The target is the JAB domain-containing protein from Pediococcus.

Target sequence: MLGSAQIGNLMVARFQKNPREHLVLLCLDTKNQIKQERVIFKGGLNSAEVHPREIMAEVLRYSSNGFILVHNYPSGNVEPSMNDVAFTRKMKKIGDLMGIRLIDHLIVGDQTYWSAAENRVLNDC

Starting minibinder sequence: DELLREAMLEIVDIIDENLDAKSKKRSGGSQAAREFDRRFERLEKALESARRESKRPAARDLAEDVLRSVRRARAENRRRGSSSSSSFFR

Here is the predicted structure of the unmutated complex.
Amino acid sequence: MLGSAQIGNLMVARFQKNPREHLVLLCLDTKNQIKQERVIFKGGLNSAEVHPREIMAEVLRYSSNGFILVHNYPSGNVEPSMNDVAFTRKMKKIGDLMGIRLIDHLIVGDQTYWSAAENRVLNDC
Amino acid sequence: DELLREAMLEIVDIIDENLDAKSKKRSGGSQAAREFDRRFERLEKALESARRESKRPAARDLAEDVLRSVRRARAENRRRGSSSSSSFFR
């Protein structure tokens, strides 16, 4: 069973010193284990340029029960922009409607990560 | 199966465009709103067809659940945003 800290630190190590921005989709099974990992290559793009259709096409392809989005930012700055937060909330709404929930959106830098779940972006309470 | 997949991806597009409406309202105006409604209507028909005709019971169940969720979200969106009629004072 993976929490945001475990996945975040794993992805920090994975993208450490990587000079290129990546968007990674983690497709989850019914027990919230990683079933499939897909790199959605978007070098030089920001989250506002990633079409939700492309993400959900992969989510549906693997019959996912939930998903996690991971961005690595080569600058090392993991603070989300307003566009990052808006993108996260959009993907949450899409997932909720489709019954395939966005579990978290992680932004990873060189040594740290930011988690939408930890920062209550996915929770309005 | 392929019909359900395309219907669900169209749902994604509709939600994406609906959520962007509050920050990007330049193209189309009332024409875009009418086209949005027609896409939604076609989508409901595609989901109903997928529910009825899919060869896999799990896909039929998913189509029914998604159809129910779409109808509920549309009803809630209309209540919060007032009527989608063009009679709004701008």

All structures and binding effects here are computed estimates, and only experiments could confirm them.

What does R5K/D16F do to the starting binder?

Predicted binding is reduced. In the first helix, R5 only grazes target A57, L60 and R61, while D16 rests against target P52 and forms a salt bridge with K90. Phenylalanine cannot supply that negative charge, a plausible cost, but the variant has no reliable pose in which to check. The starting design remains the parent, the best design so far and the base for the next variant.

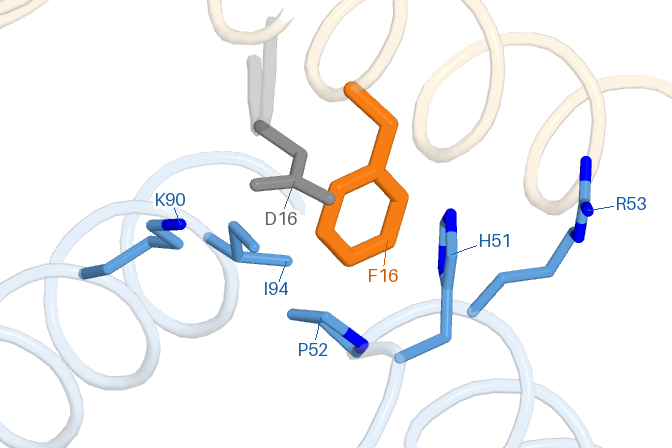
D16F near target P52, R53 and K90, with the old side chain in gray, the new one in orange and target residues in blue. Here and below, any dashes link polar atoms that lie close in one sampled model; the description keeps to bonds found in a majority of the models.

How does D13W fare on its own?

It underperforms in silico and is dropped. D13, also on the first helix, pairs with the positive charge of target R53. The model cannot place the tryptophan variant with confidence, but trading a small acid for a large neutral ring presumably sacrifices that attraction and may crowd the arginine.

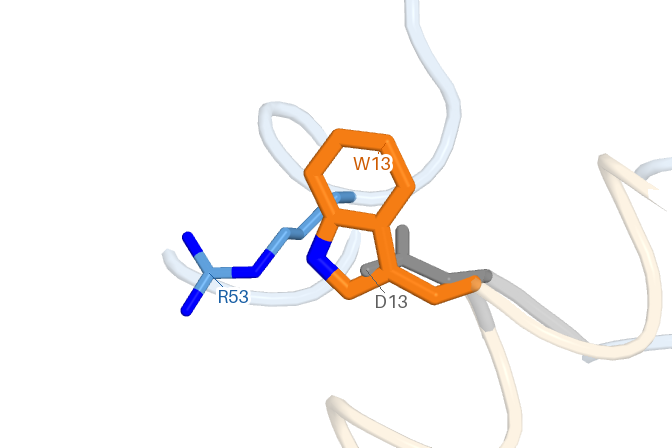
D13W beside target R53.

What happens with V12W/R80E?

The modelled interaction gets weaker, so the parent stays. Binder V12 sits among target P52, R53, M56, I94 and M98, in a largely nonpolar hollow, whereas R80 on the third helix makes no lasting contact. No dependable pose emerges. Tryptophan may simply be too large for the hollow, although the charge reversal at 80 could contribute.

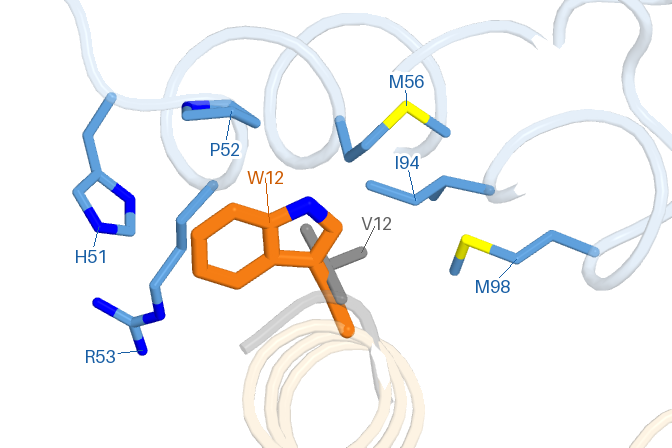
V12W among target P52, R53, M56, I94 and M98.

And if the substitutions are D13E/L19Y?

Predicted binding is about unchanged, and neither is kept. E13 preserves the salt bridge to target R53, and Y19 lies along target K90 and K93 as leucine did. Elsewhere, binder E6 loses its bridge to R53, D16 its packing on K90, and V70 its contact with target L97. Alongside D13W, this suggests that position 13 needs its charge more than an exact length.

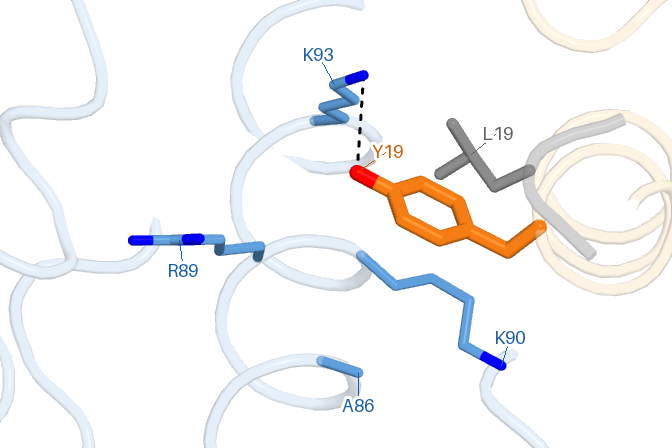
L19Y near target K90 and K93.

What is the effect of I15V?

Predicted binding is improved, and this variant becomes the parent. On the first helix, I15 touches target I94 and L97, while valine, one carbon smaller, keeps only I94. Binder V66 gains a contact with target M98, as V70 leaves L97 and D20 loses its salt bridge to K90. The smaller side chain may let the helices settle differently, though the contacts alone do not explain the gain.

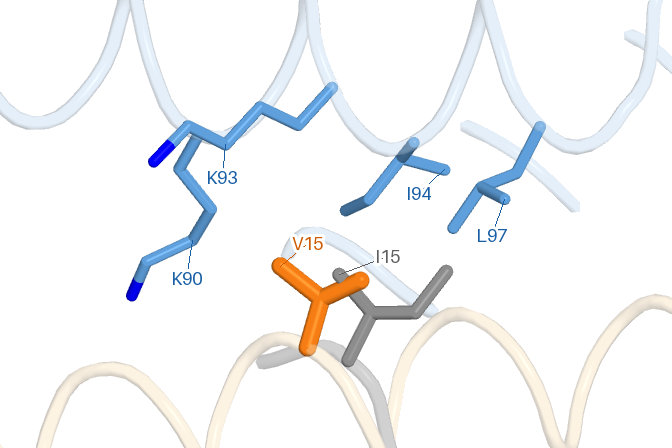
I15V near target I94 and L97.

Where does R5Y/L19D leave the design?

Its predicted binding is much the same, and the parent is retained. In this parent, R5 touches target A57 and hydrogen-bonds to its backbone; tyrosine leans on L60 instead. D19 keeps leucine's contact with target K90 and adds a salt bridge to it, while binder L9 loses a backbone hydrogen bond to R53. These gains and losses may roughly cancel.

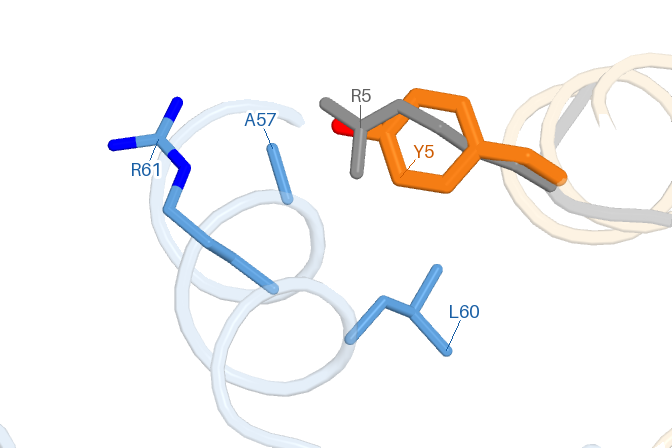
R5Y near target A57, L60 and R61.

How does the binder respond to E10V/F89G?

Predicted binding is far weaker, and both are discarded. E10 on the first helix only brushes target R53, and F89, in the binder's tail, rests on target K93. The variant cannot be positioned reliably. It removes an acid near an arginine and swaps a ring for flexible glycine, but the parent's modest contacts here do not account for so large a drop.

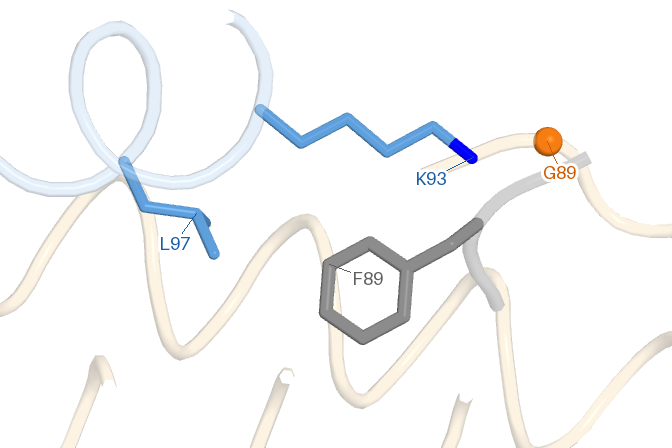
F89G near target K93 and L97, with the variant laid onto the earlier design's pose.

What comes of I11L/D65R?

The modelled interaction gets much stronger, making this the new parent. I11 on the first helix touches target L97 and M98, whereas leucine keeps only L97. On the third helix, D65 has no steady partner, and arginine just reaches target G99. Binder D20 regains its bridge to K90, and L9 loses its backbone hydrogen bond to R53. Such small shifts leave the gain unexplained. Leucine and arginine both suit helices better than the residues they replace, which might help, but neither can be credited alone.

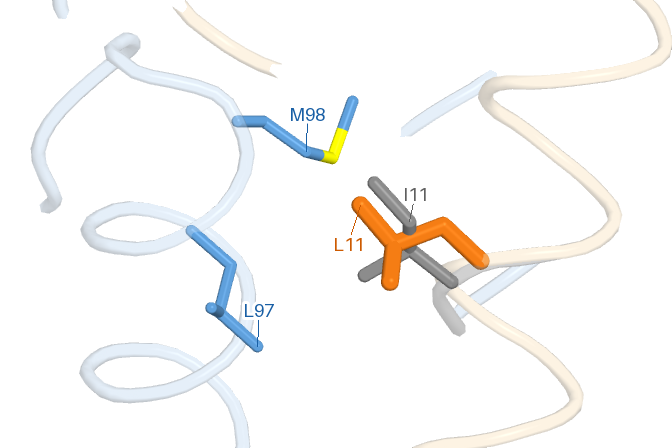
I11L beside target L97 and M98.

What about V15Y/F89W?

The predicted effect is negative, so the parent stands. Y15 reaches target K93 and L97 as well as valine's partner I94, and W89 touches L97 just as F89 does in this parent. Binder D20 loses its bridge to K90. Since trimming position 15 helped earlier, the tyrosine may be holding the helix away despite touching more of the target, though W89 could share the blame.

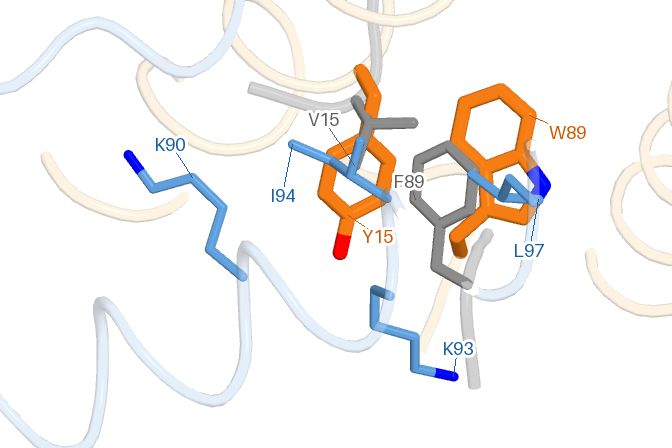
V15Y/F89W near target K90, K93, I94 and L97.

How does D16E/S23L compare with the parent?

It underperforms in silico and is set aside. E16 keeps aspartate's contacts with target P52 and K90, salt bridge included. Position 23, late in the first helix, has no steady partner as either serine or leucine, and binder L9 recovers its hydrogen bond to R53. The contacts do not explain the decline, although the longer, more flexible glutamate may pay more to hold the same bridge.

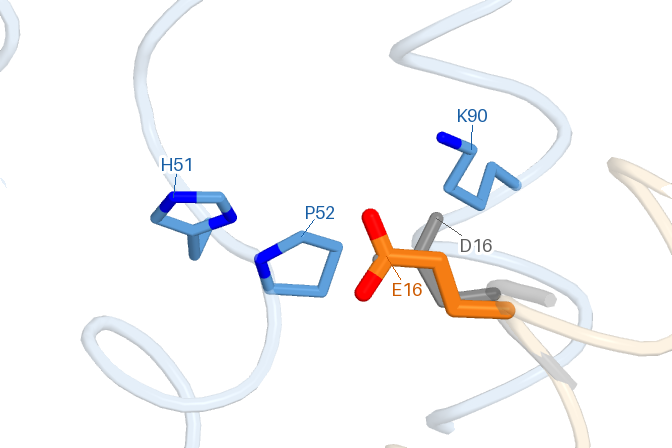
D16E near target H51, P52 and K90.

What does V12I/S69N change?

Predicted binding is weaker, and the pair is not adopted. I12 meets the same target hollow as valine. On the third helix, N69 keeps serine's contact with target L97 and adds hydrogen bonds to the backbone of D96 and L97. However, binder R5 loses its hydrogen bond to A57, and L9 slips off L60. One reading, consistent with V12W, is that extra bulk at 12 pushes the first helix outward.

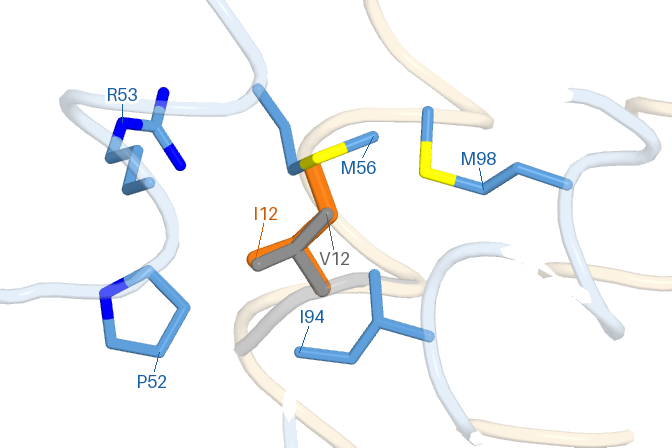
V12I among target P52, R53, M56, I94 and M98.

Does R5H/V15A make a difference?

The predicted effect is roughly neutral, leaving the parent in place. H5 exchanges arginine's hydrogen bond to target A57 for contact with L60, and A15 only skims I94, which valine packed against, and L97. Meanwhile binder L11 gains target M98, L62 gains I100, and R65 hydrogen-bonds to the backbone of G99. Closer contact elsewhere may make up for what alanine gives away.

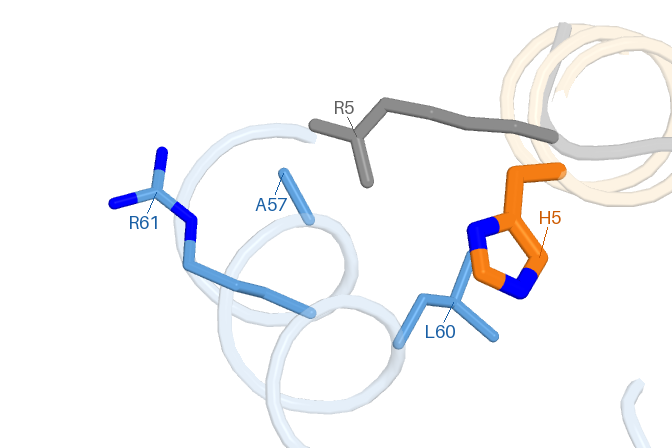
R5H near target A57, L60 and R61.

What is the result of L11I/D16F?

Predicted binding is reduced, and the parent is kept. I11 again touches target M98 in addition to L97. F16 lies against target P52 and K90 but cannot form aspartate's salt bridge, and the D20 bridge to K90 and R5 hydrogen bond to A57 also disappear. Leaving that lysine without these acidic partners is a likely cost, though undoing I11L may matter too.

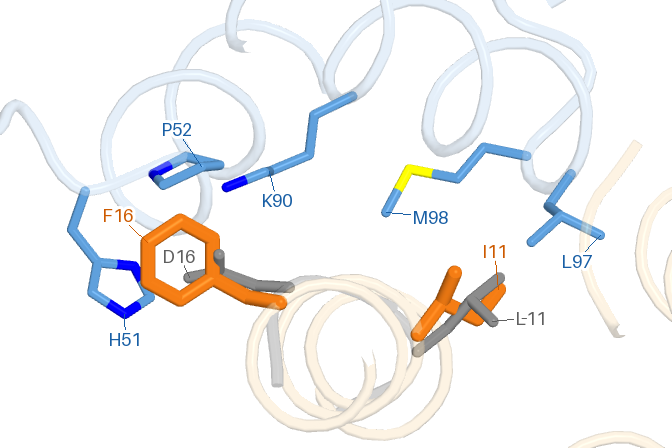
L11I/D16F near target P52, K90, L97 and M98.

How does the single substitution L9F do?

The modelled interaction weakens, so leucine stays. On the first helix, L9 spans target R53, M56, A57 and L60. Phenylalanine holds only R53 and A57, and binder R5 loses its hydrogen bond to A57. The flat, rigid ring seems to fit this surface less well than a branched aliphatic side chain, despite being larger.

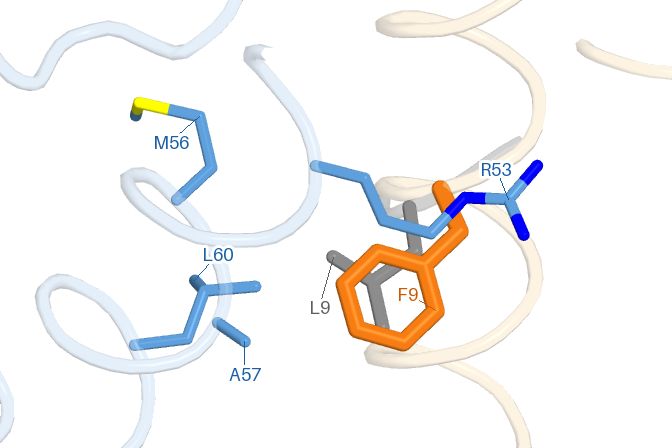
L9F near target R53, M56, A57 and L60.

What follows from M8Q/S69N?

Predicted binding shows no clear change, and the variant is not carried forward. Q8, on the first helix, covers target L60 and M98 as methionine does. N69 again adds hydrogen bonds to the backbone of target D96 and L97, while binder R5 loses its bond to A57. A polar amide on a greasy patch might offset any benefit from the asparagine.

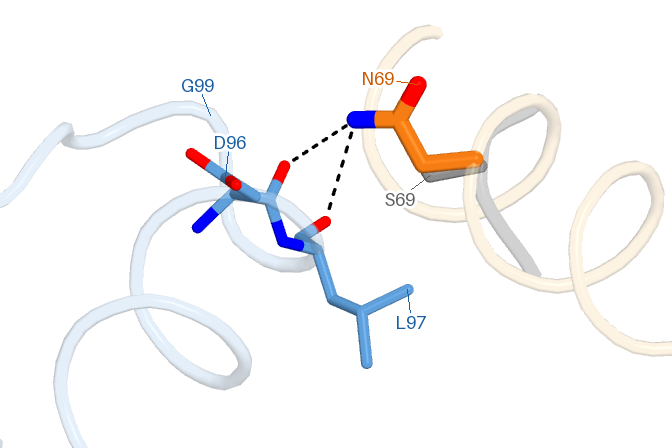
S69N near target D96, L97 and G99.

And how does S23L/S69N turn out?

It outperforms in silico and becomes the parent. Like serine, L23 has no steady target contact, while N69 keeps the packing on target L97 and bonds to the backbone of D96 and L97. Its longer amide side chain can reach backbone groups that serine does not, and this time no other contact is lost. Those bonds are a plausible source of the gain, but leucine could also steady the first helix, and neither substitution is tested alone.

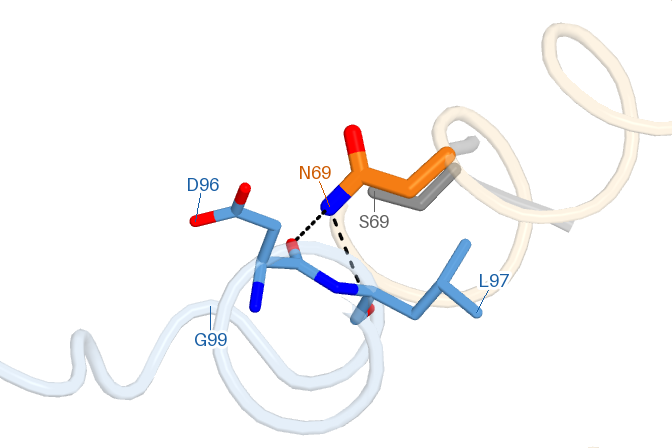
S69N beside target D96, L97 and G99.

What happens when the parent takes D16E/K25V?

The predicted effect is negative, and both are left behind. E16 retains the contact with target P52 and the salt bridge to K90, but no longer packs against that lysine. Loop position 25 has no steady partner before or after. Binder L9 regains its hydrogen bond to target R53, but E6 loses its bridge there, and binder R90 loses a backbone hydrogen bond to target K93. With both D16E variants falling short, the shorter acid appears to fit better.

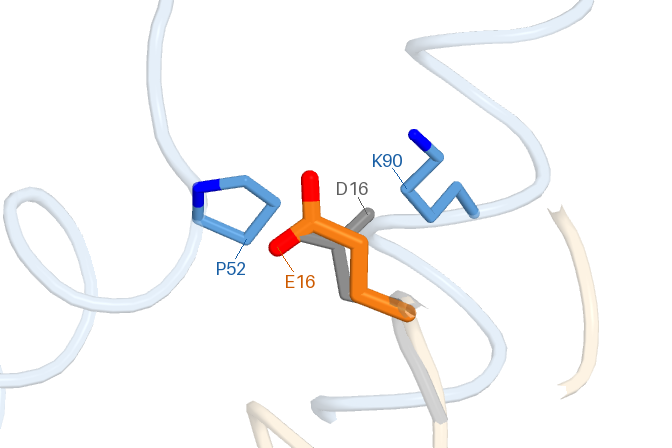
D16E near target P52 and K90.

How does M8L/F89Y fare?

Predicted binding is essentially unchanged, so the parent remains. L8 covers target L60 and M98 like methionine. Y89 gives up phenylalanine's contacts with target K93 and L97, and binder V12 loses M98. That this costs so little suggests these particular tail contacts are dispensable, unless leucine compensates.

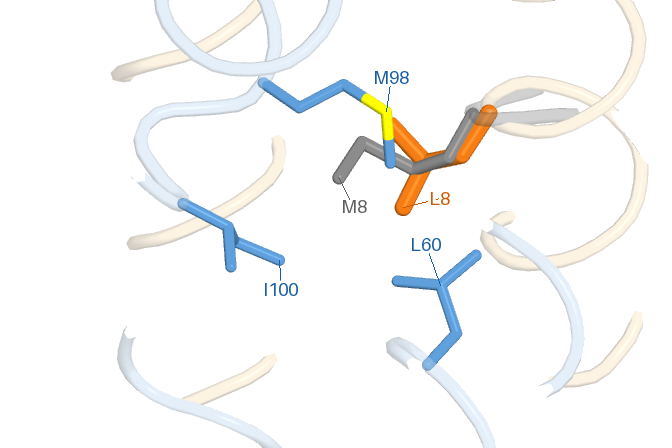
M8L near target L60, M98 and I100.

The best design overall carries I11L/I15V/S23L/D65R/S69N. Its predicted binding is far stronger than that of the starting design, and its interface is modelled with confidence.

Final sequence: DELLREAMLELVDIVDENLDAKLKKRSGGSQAAREFDRRFERLEKALESARRESKRPAARDLAERVLRNVRRARAENRRRGSSSSSSFFR

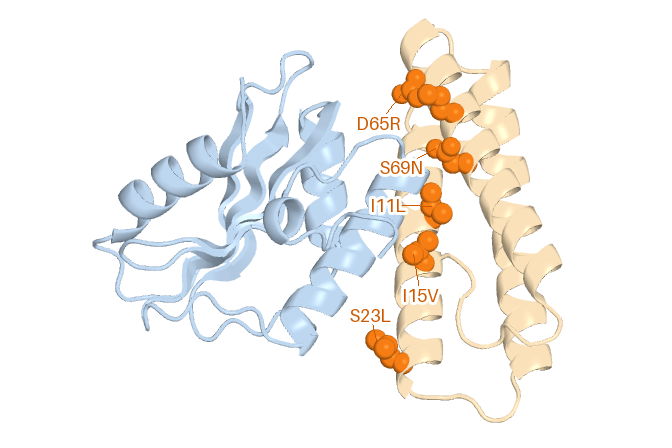
The whole final complex, with the target in pale blue, the binder in pale orange and side chains that differ from the start as orange spheres.

What, then, does this target want from a binder?

The predictions favor a helix with modestly sized nonpolar side chains flanked by acids. Binder V12 occupies the hollow formed by target P52, R53, M56, I94 and M98, with L9 reaching across to A57 and L60, L11 on L97, and a small residue at 15, valine in the best design, on I94. Position 8 covers L60 and M98 and appears to accept methionine, leucine or glutamine. Among the acids, binder E6 and D13 pair with target R53, and D16 and D20 with target K90. Glutamate seems acceptable at 13, while aspartate is preferred at 16.

On the third helix, the favored design places V66 on target M98 and N69 against the backbone of D96 and L97. It also includes R65 and L23, though their separate contributions are unknown. Positions 5 and 19 appear tolerant of varied chemistry.

The predictions argue against aromatic rings at 9, 12, 13, 15 and 16, against even slightly enlarging V12, and against combining E10V with F89G. Much of this rests on paired substitutions, but throughout, a close fit and well-placed charges seem to count for more than added bulk.